Engineer: The target is a helix-turn-helix domain-containing protein, with this sequence: MSEELAIARRAVQLYAETHPRPVHVTQTQAAEMLGITARTVHTLVRTGKLKLNGLGRIPIAQIDELIAARNA

The starting binder is this nanobody: EVQLLESGGGLVQAGDSLRLSCAASGRISGVLFLGWFRQAPGKEREFVAAILWQFEIPYYADSVKGRFTISRDNAKNTVYLQMNSLKPEDTAIYYCAAMEWGGIGDPEEPEKYAYWGQGTQVTVSS

Predicted structure:
Amino acid sequence: MSEELAIARRAVQLYAETHPRPVHVTQTQAAEMLGITARTVHTLVRTGKLKLNGLGRIPIAQIDELIAARNA
Amino acid sequence: EVQLLESGGGLVQAGDSLRLSCAASGRISGVLFLGWFRQAPGKEREFVAAILWQFEIPYYADSVKGRFTISRDNAKNTVYLQMNSLKPEDTAIYYCAAMEWGGIGDPEEPEKYAYWGQGTQVTVSS
Repeated sequence: MSEELAIARRAVQLYAETHPRPVHVTQTQAAEMLGITARTVHTLVRTGKLKLNGLGRIPIAQIDELIAARNA
Repeated sequence: EVQLLESGGGLVQAGDSLRLSCAASGRISGVLFLGWFRQAPGKEREFVAAILWQFEIPYYADSVKGRFTISRDNAKNTVYLQMNSLKPEDTAIYYCAAMEWGGIGDPEEPEKYAYWGQGTQVTVSS
């Protein structure tokens, strides 16, 4: 592994450890995180499988739950 | 890494009903959509119906809405397509297909489905 790659990997790790994850995300961000289309996210919201908060955003815990379920 | 096996095709008369089955095996937890496409001779493969696997949310092509019902049997990893009020225009080879999470596709896009069955013939005579 090159020294530059090792340094970059460490920098990414340190950034992730010191920057909090967002509490909630937009539907577009949710689509990117889940690897699905925005249309599919909209369907999940419309059918109540994802719930919007008072700001029209999706709490991150719901995204984590979906990712964990598909990996089981 | 998903295997699909269709069954239930046959020859029926207009107005009859028929139920297709698609048995899925392999890494089912990674499936986003499981659905049905059909192809008549000389035509392009056409979307029929799909189910968003995890939540059992159905999608239908306009041409079959109200006549066809897609459903899932969780215990058997099987998807059914109940076809009612069949018409000669429904004559085709019906293919089961699976789209994975991460493929970033809508259910009617055949190019986004990674796994395909061998197909089952449905023939509707007038």

Analyst: Every structure and outcome here is a prediction, and none rests on a binding measurement.

Engineer: The first round is W101G, numbering sequentially along each chain. What happens?

Analyst: It ranks far worse than the starting design. W101, in the binder's CDR3 loop, rests against the target's I36 and R70, and with glycine there the binder has no reliable predicted placement. The broad ring probably supplies a surface that holds the complex together.

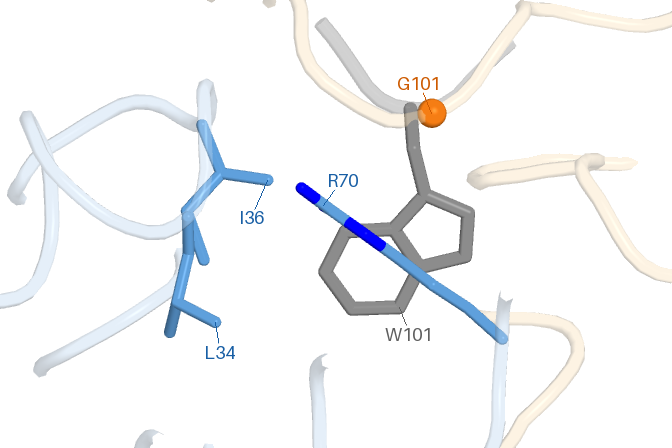
W101G laid onto the earlier design's pose near target L34, I36 and R70, with the old side chain gray, the new one orange and target residues blue. Dashes in these pictures mark polar contacts in a single prediction; the text follows the consensus of the predictions, so the two can differ.

Engineer: What about Q54N, in CDR2?

Analyst: The ranking hardly moves. Q54 only grazes the target's L66 and A69, and the shorter asparagine makes no lasting contact, while the binder's L52 settles against target T40. There seems to be little to lose here, and the starting design remains the current lead.

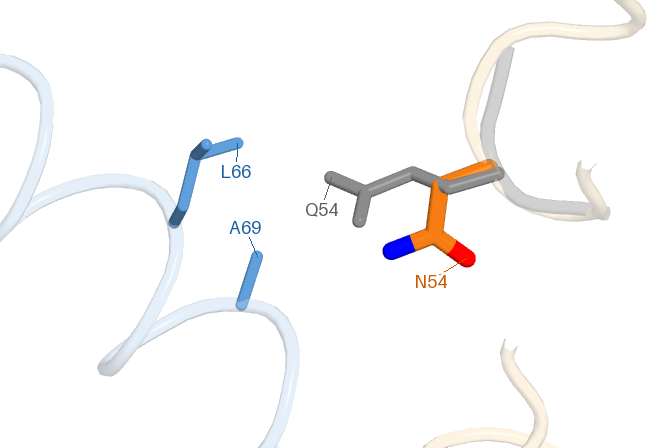
Q54N beside target L66 and A69.

Engineer: How does G105I fare?

Analyst: Far worse. G105, in CDR3, just brushes the target's T37, and isoleucine leaves the binding pose uncertain. A branched side chain may crowd this spot, or the loop may need a backbone shape that glycine adopts more easily.

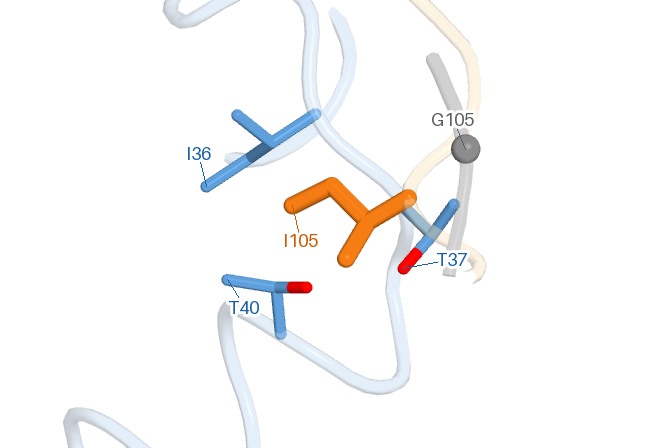
G105I laid onto the earlier design's pose near target I36, T37 and T40.

Engineer: And G105S at the same position?

Analyst: That also ranks far worse. The light touch on target T37 again gives way to an unresolved pose. Serine is small and polar, so isoleucine's bulk and greasiness cannot be the whole explanation.

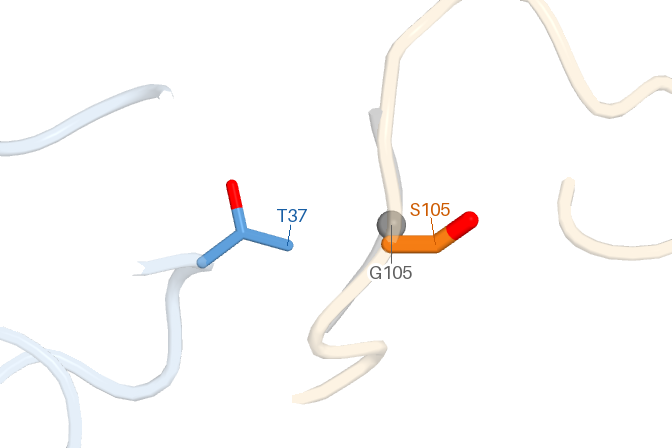
G105S beside target T37.

Engineer: What does I104G do, next door in CDR3?

Analyst: It ranks about level with the current lead. I104 lies against the target's G35, whereas glycine makes a backbone-to-backbone hydrogen bond with that residue. The binder's D106 loses its salt bridge to target R39. Isoleucine's side chain apparently adds little, and the swap is not kept.

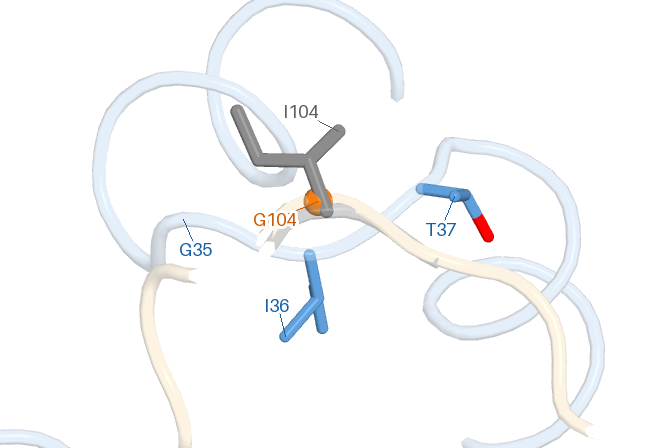
I104G near target G35, I36 and T37.

Engineer: What comes of Q54Y?

Analyst: There is no real change in rank. Tyrosine turns glutamine's glancing contact with target L66 and A69 into proper packing, and the binder's L52 meets target T40. Added contact does not necessarily improve a design, so Q54 stays.

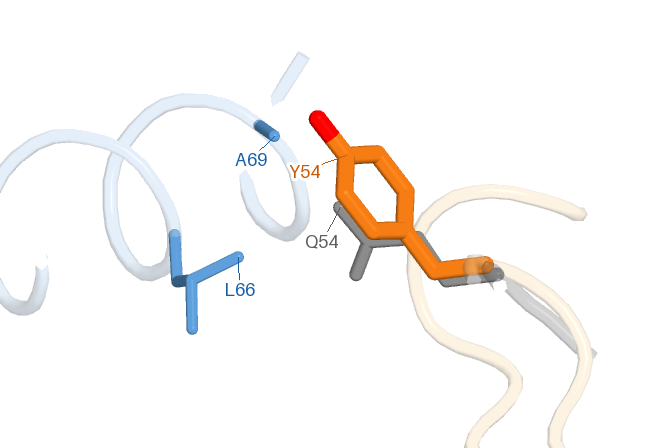
Q54Y beside target L66 and A69.

Engineer: How about W101Q?

Analyst: The design ranks far worse. Tryptophan's contacts with target I36 and R70 give way to a complex with no dependable arrangement. Glutamine has some length, but it is flexible and polar, and probably cannot replace a flat ring against those side chains.

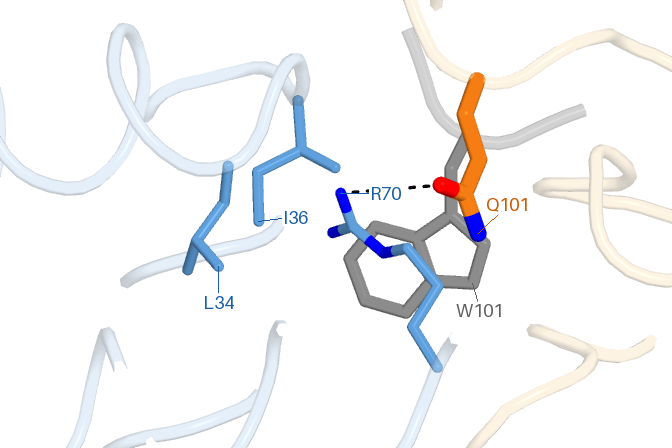
W101Q near target L34, I36 and R70.

Engineer: Where does F55P, in CDR2, land?

Analyst: About even with the current lead. F55 sits against the target's L44, K49 and L66, and proline keeps L44 and K49 but not L66. Elsewhere, binder S29 meets target R70 and binder P107 meets target R39. Proline's nonpolar ring may cover enough of the patch, perhaps helped by those new contacts. F55 stays.

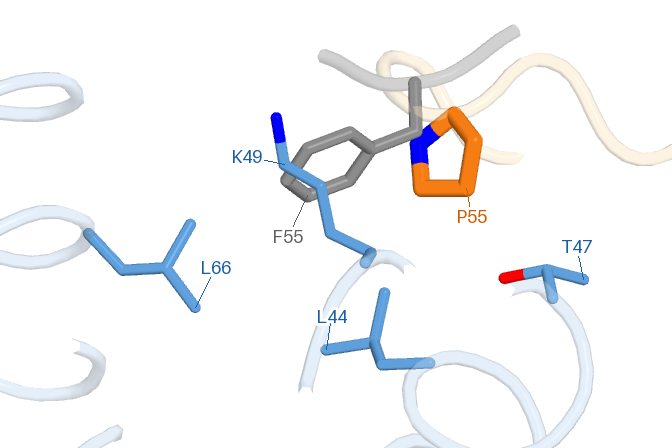
F55P among target L44, T47, K49 and L66.

Engineer: What is the result for G105N?

Analyst: It ranks far worse, with no settled pose in place of glycine's faint contact with target T37. Asparagine can often adopt backbone angles typical of glycine, yet it fares like serine and isoleucine. I infer that this position needs glycine's lack of a side chain, its flexibility, or both.

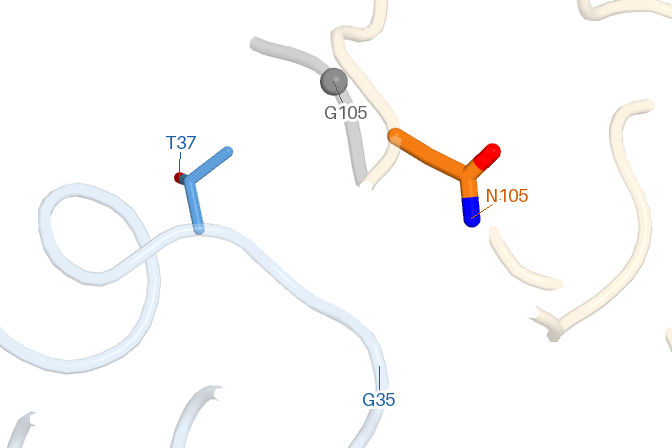
G105N near target G35 and T37.

Engineer: And R27L, over in CDR1?

Analyst: The rank is essentially unchanged. Neither arginine nor leucine holds a consistent contact with the target, which probably explains why removing the charge matters so little. The starting design is still the current lead.

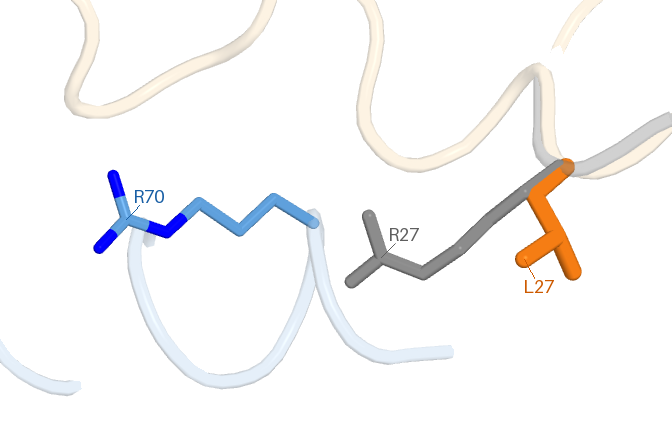
R27L shown with target R70.

Engineer: What does L32M do in the same loop?

Analyst: It ranks worse. The binder's L32 nestles against the target's I36, and with methionine the predicted pose becomes unreliable. Both are hydrophobic, so leucine's compact, branched shape may fit better than a longer, floppier chain.

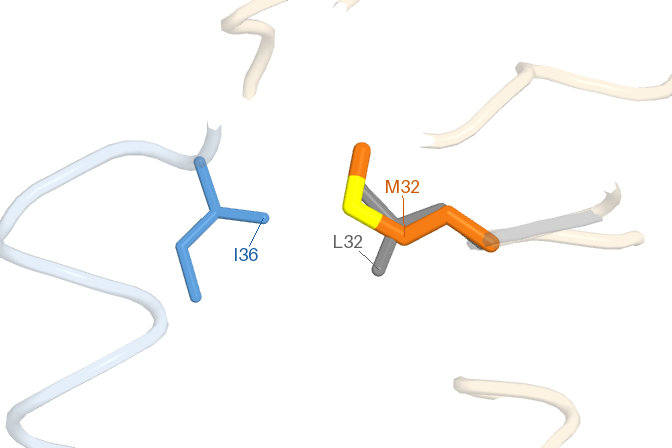
L32M beside target I36.

Engineer: How does L52I, in CDR2, compare?

Analyst: This one ranks better and becomes the current lead. Leucine skims the target's T40 and L44, both on a helix, and isoleucine skims these and T43 too. Its neighbors change more: binder Y59 gains a hydrogen bond to target T43, and binder I57 shifts from target T43 to K49. Binder D106 loses its salt bridge to target R39. Moving the side chain's branch point may let CDR2 sit better along that helix.

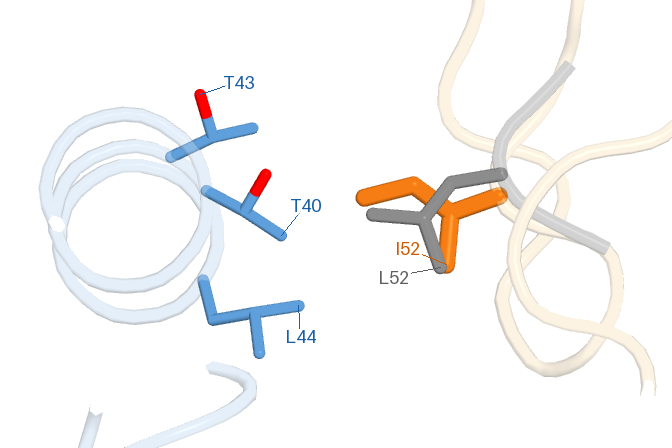
L52I near target T40, T43 and L44.

Engineer: With I52 in place, what about F55E?

Analyst: It ranks far worse than the current lead. Glutamate touches the target's K49 and forms a salt bridge with it, but gives up phenylalanine's contacts with L44 and L66. Binder I57 also loses K49. An ion pair seems a poor exchange for covering those leucines.

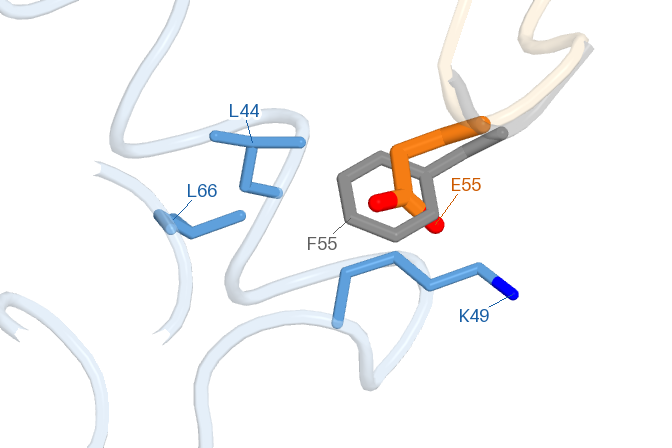
F55E among target L44, K49 and L66.

Engineer: And F55G?

Analyst: Far worse as well. Without the side chain that lay against target L44, K49 and L66, the binder finds no convincing placement. Since proline is tolerated in the starting design, the need is probably for nonpolar surface, which does not have to be aromatic.

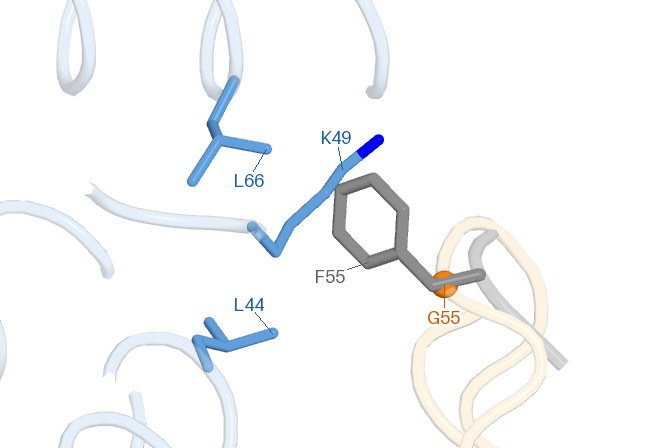
F55G among target L44, K49 and L66.

Engineer: Back in CDR3, what does I104F give?

Analyst: A better-ranking design, so the current lead is now L52I/I104F. Isoleucine touches the target's G35 and hydrogen-bonds to it through the backbone. Phenylalanine keeps both interactions and extends to target E32 and I36, while binder G103 gains its own backbone hydrogen bond to G35. The ring probably covers surface that isoleucine cannot reach.

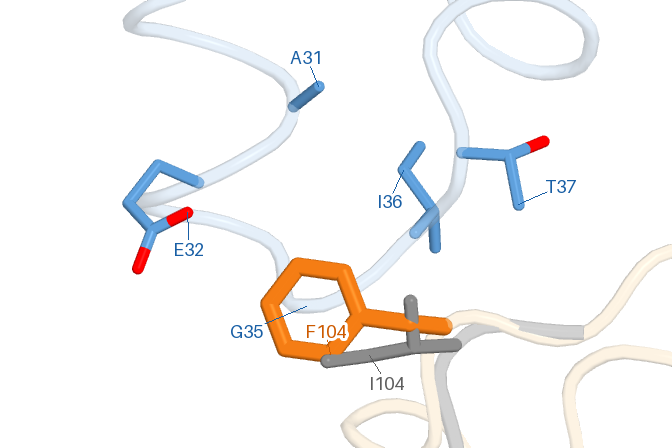
I104F near target A31, E32, G35, I36 and T37.

Engineer: What happens with F104G from there?

Analyst: It ranks worse, so F104 stays. Glycine retains the backbone hydrogen bond to target G35 but loses the packing against E32, G35 and I36. Binder G103 loses its bond to G35, and binder W101 its contact with target L34. Glycine matches isoleucine earlier but trails phenylalanine here, which suggests that the ring earns the gain.

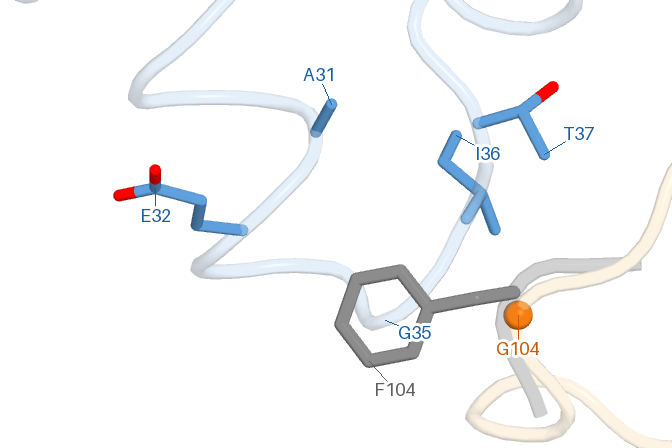
F104G near target A31, E32, G35, I36 and T37.

Engineer: How does W101Y turn out?

Analyst: It ranks better and joins the current lead. Tyrosine keeps tryptophan's contacts with target I36 and R70 but not L34. Also gone are binder S29's hydrogen bond to the target's R70 backbone, binder Y59's contact with target R39, and binder G103's bond to target G35. These losses do not explain the improvement. Alongside glycine and glutamine, though, the result suggests that an aromatic ring matters here.

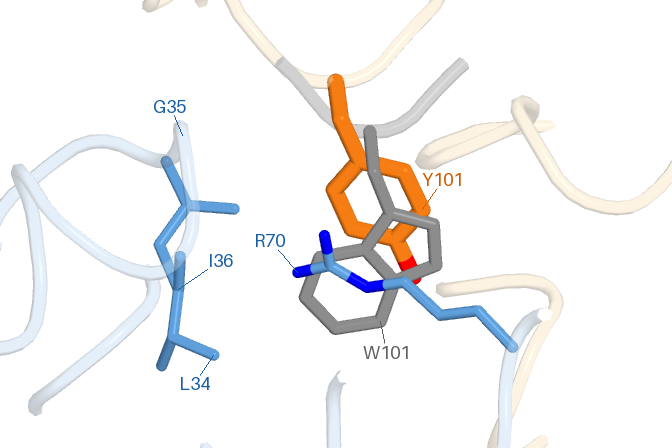
W101Y near target L34, G35, I36 and R70.

Engineer: What does F55E do on L52I/W101Y/I104F?

Analyst: It ranks worse, a smaller drop than before. Glutamate now touches target L44 and K49, without a salt bridge, and again loses L66. Binder I57 moves from target K49 to T43. Keeping L44 may soften the loss, but a charged group still seems ill suited to this patch, and F55 remains.

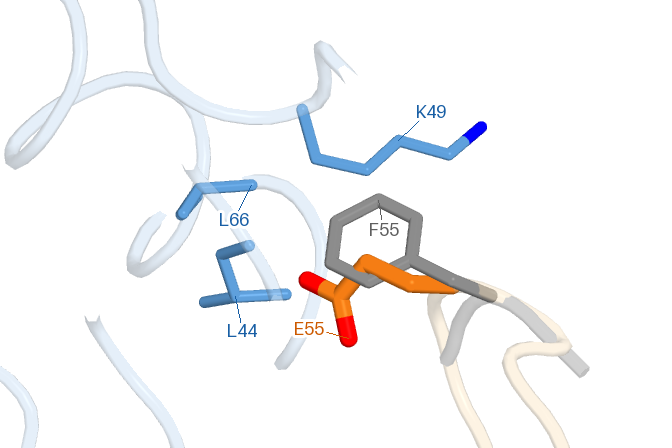
F55E among target L44, K49 and L66, in the L52I/W101Y/I104F background.

Engineer: And D106E, in CDR3?

Analyst: It ranks much the same as the current lead and is not adopted. Both acids touch and hydrogen-bond to the target's T37. The longer glutamate also reaches target R39 and forms a salt bridge, while binder Y59 regains contact with R39. Binder E108 already pairs with that arginine, so another acid may add little.

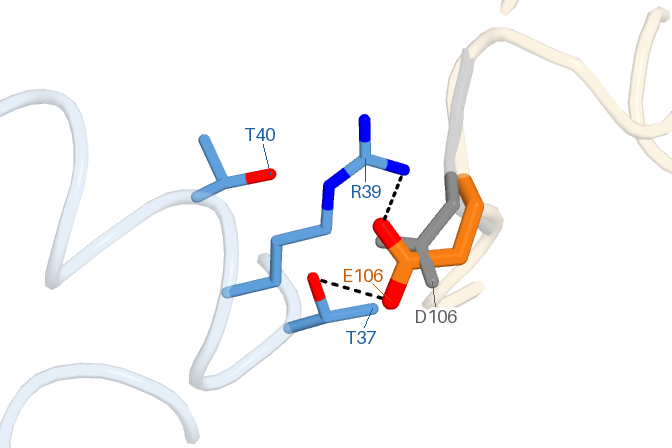
D106E near target T37, R39 and T40.

Engineer: Which design comes out best overall?

Analyst: L52I/W101Y/I104F, which ranks far better than the start and has a confidently predicted interface. Its sequence is: EVQLLESGGGLVQAGDSLRLSCAASGRISGVLFLGWFRQAPGKEREFVAAIIWQFEIPYYADSVKGRFTISRDNAKNTVYLQMNSLKPEDTAIYYCAAMEYGGFGDPEEPEKYAYWGQGTQVTVSS

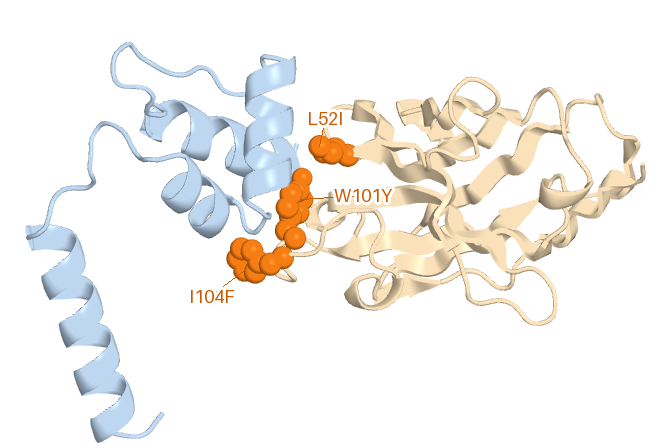
The whole final complex, with the target pale blue, the binder pale orange and the side chains that differ from the start as orange spheres.

Engineer: So what does this target want from a binder?

Analyst: The predictions favor nonpolar cover over two areas. Around the target's G35 and I36 loop, they favor binder L32 against I36, an aromatic at 101 spanning I36 and R70, with tyrosine ahead of tryptophan, and phenylalanine at 104 reaching E32, G35 and I36. Binder G102 adds a backbone hydrogen bond to target G35, and 105 is best left as glycine.

At the target's L44, K49 and L66, they favor a nonpolar ring at binder position 55. Isoleucine is preferred to leucine at 52, with binder I57 against target T47 and K49 and binder Y59 hydrogen-bonded to target T43. In the final model, an acid at 106 bonds to target T37, while binder P107 and E108 engage target R39, though G102, I57, Y59, P107 and E108 are never varied.

The swaps tried at binder positions 27 and 54 make little difference, as does a salt bridge from 106. The predictions argue against methionine at 32, glutamate or glycine at 55, removing the ring at 101 or 104, and adding a side chain at 105.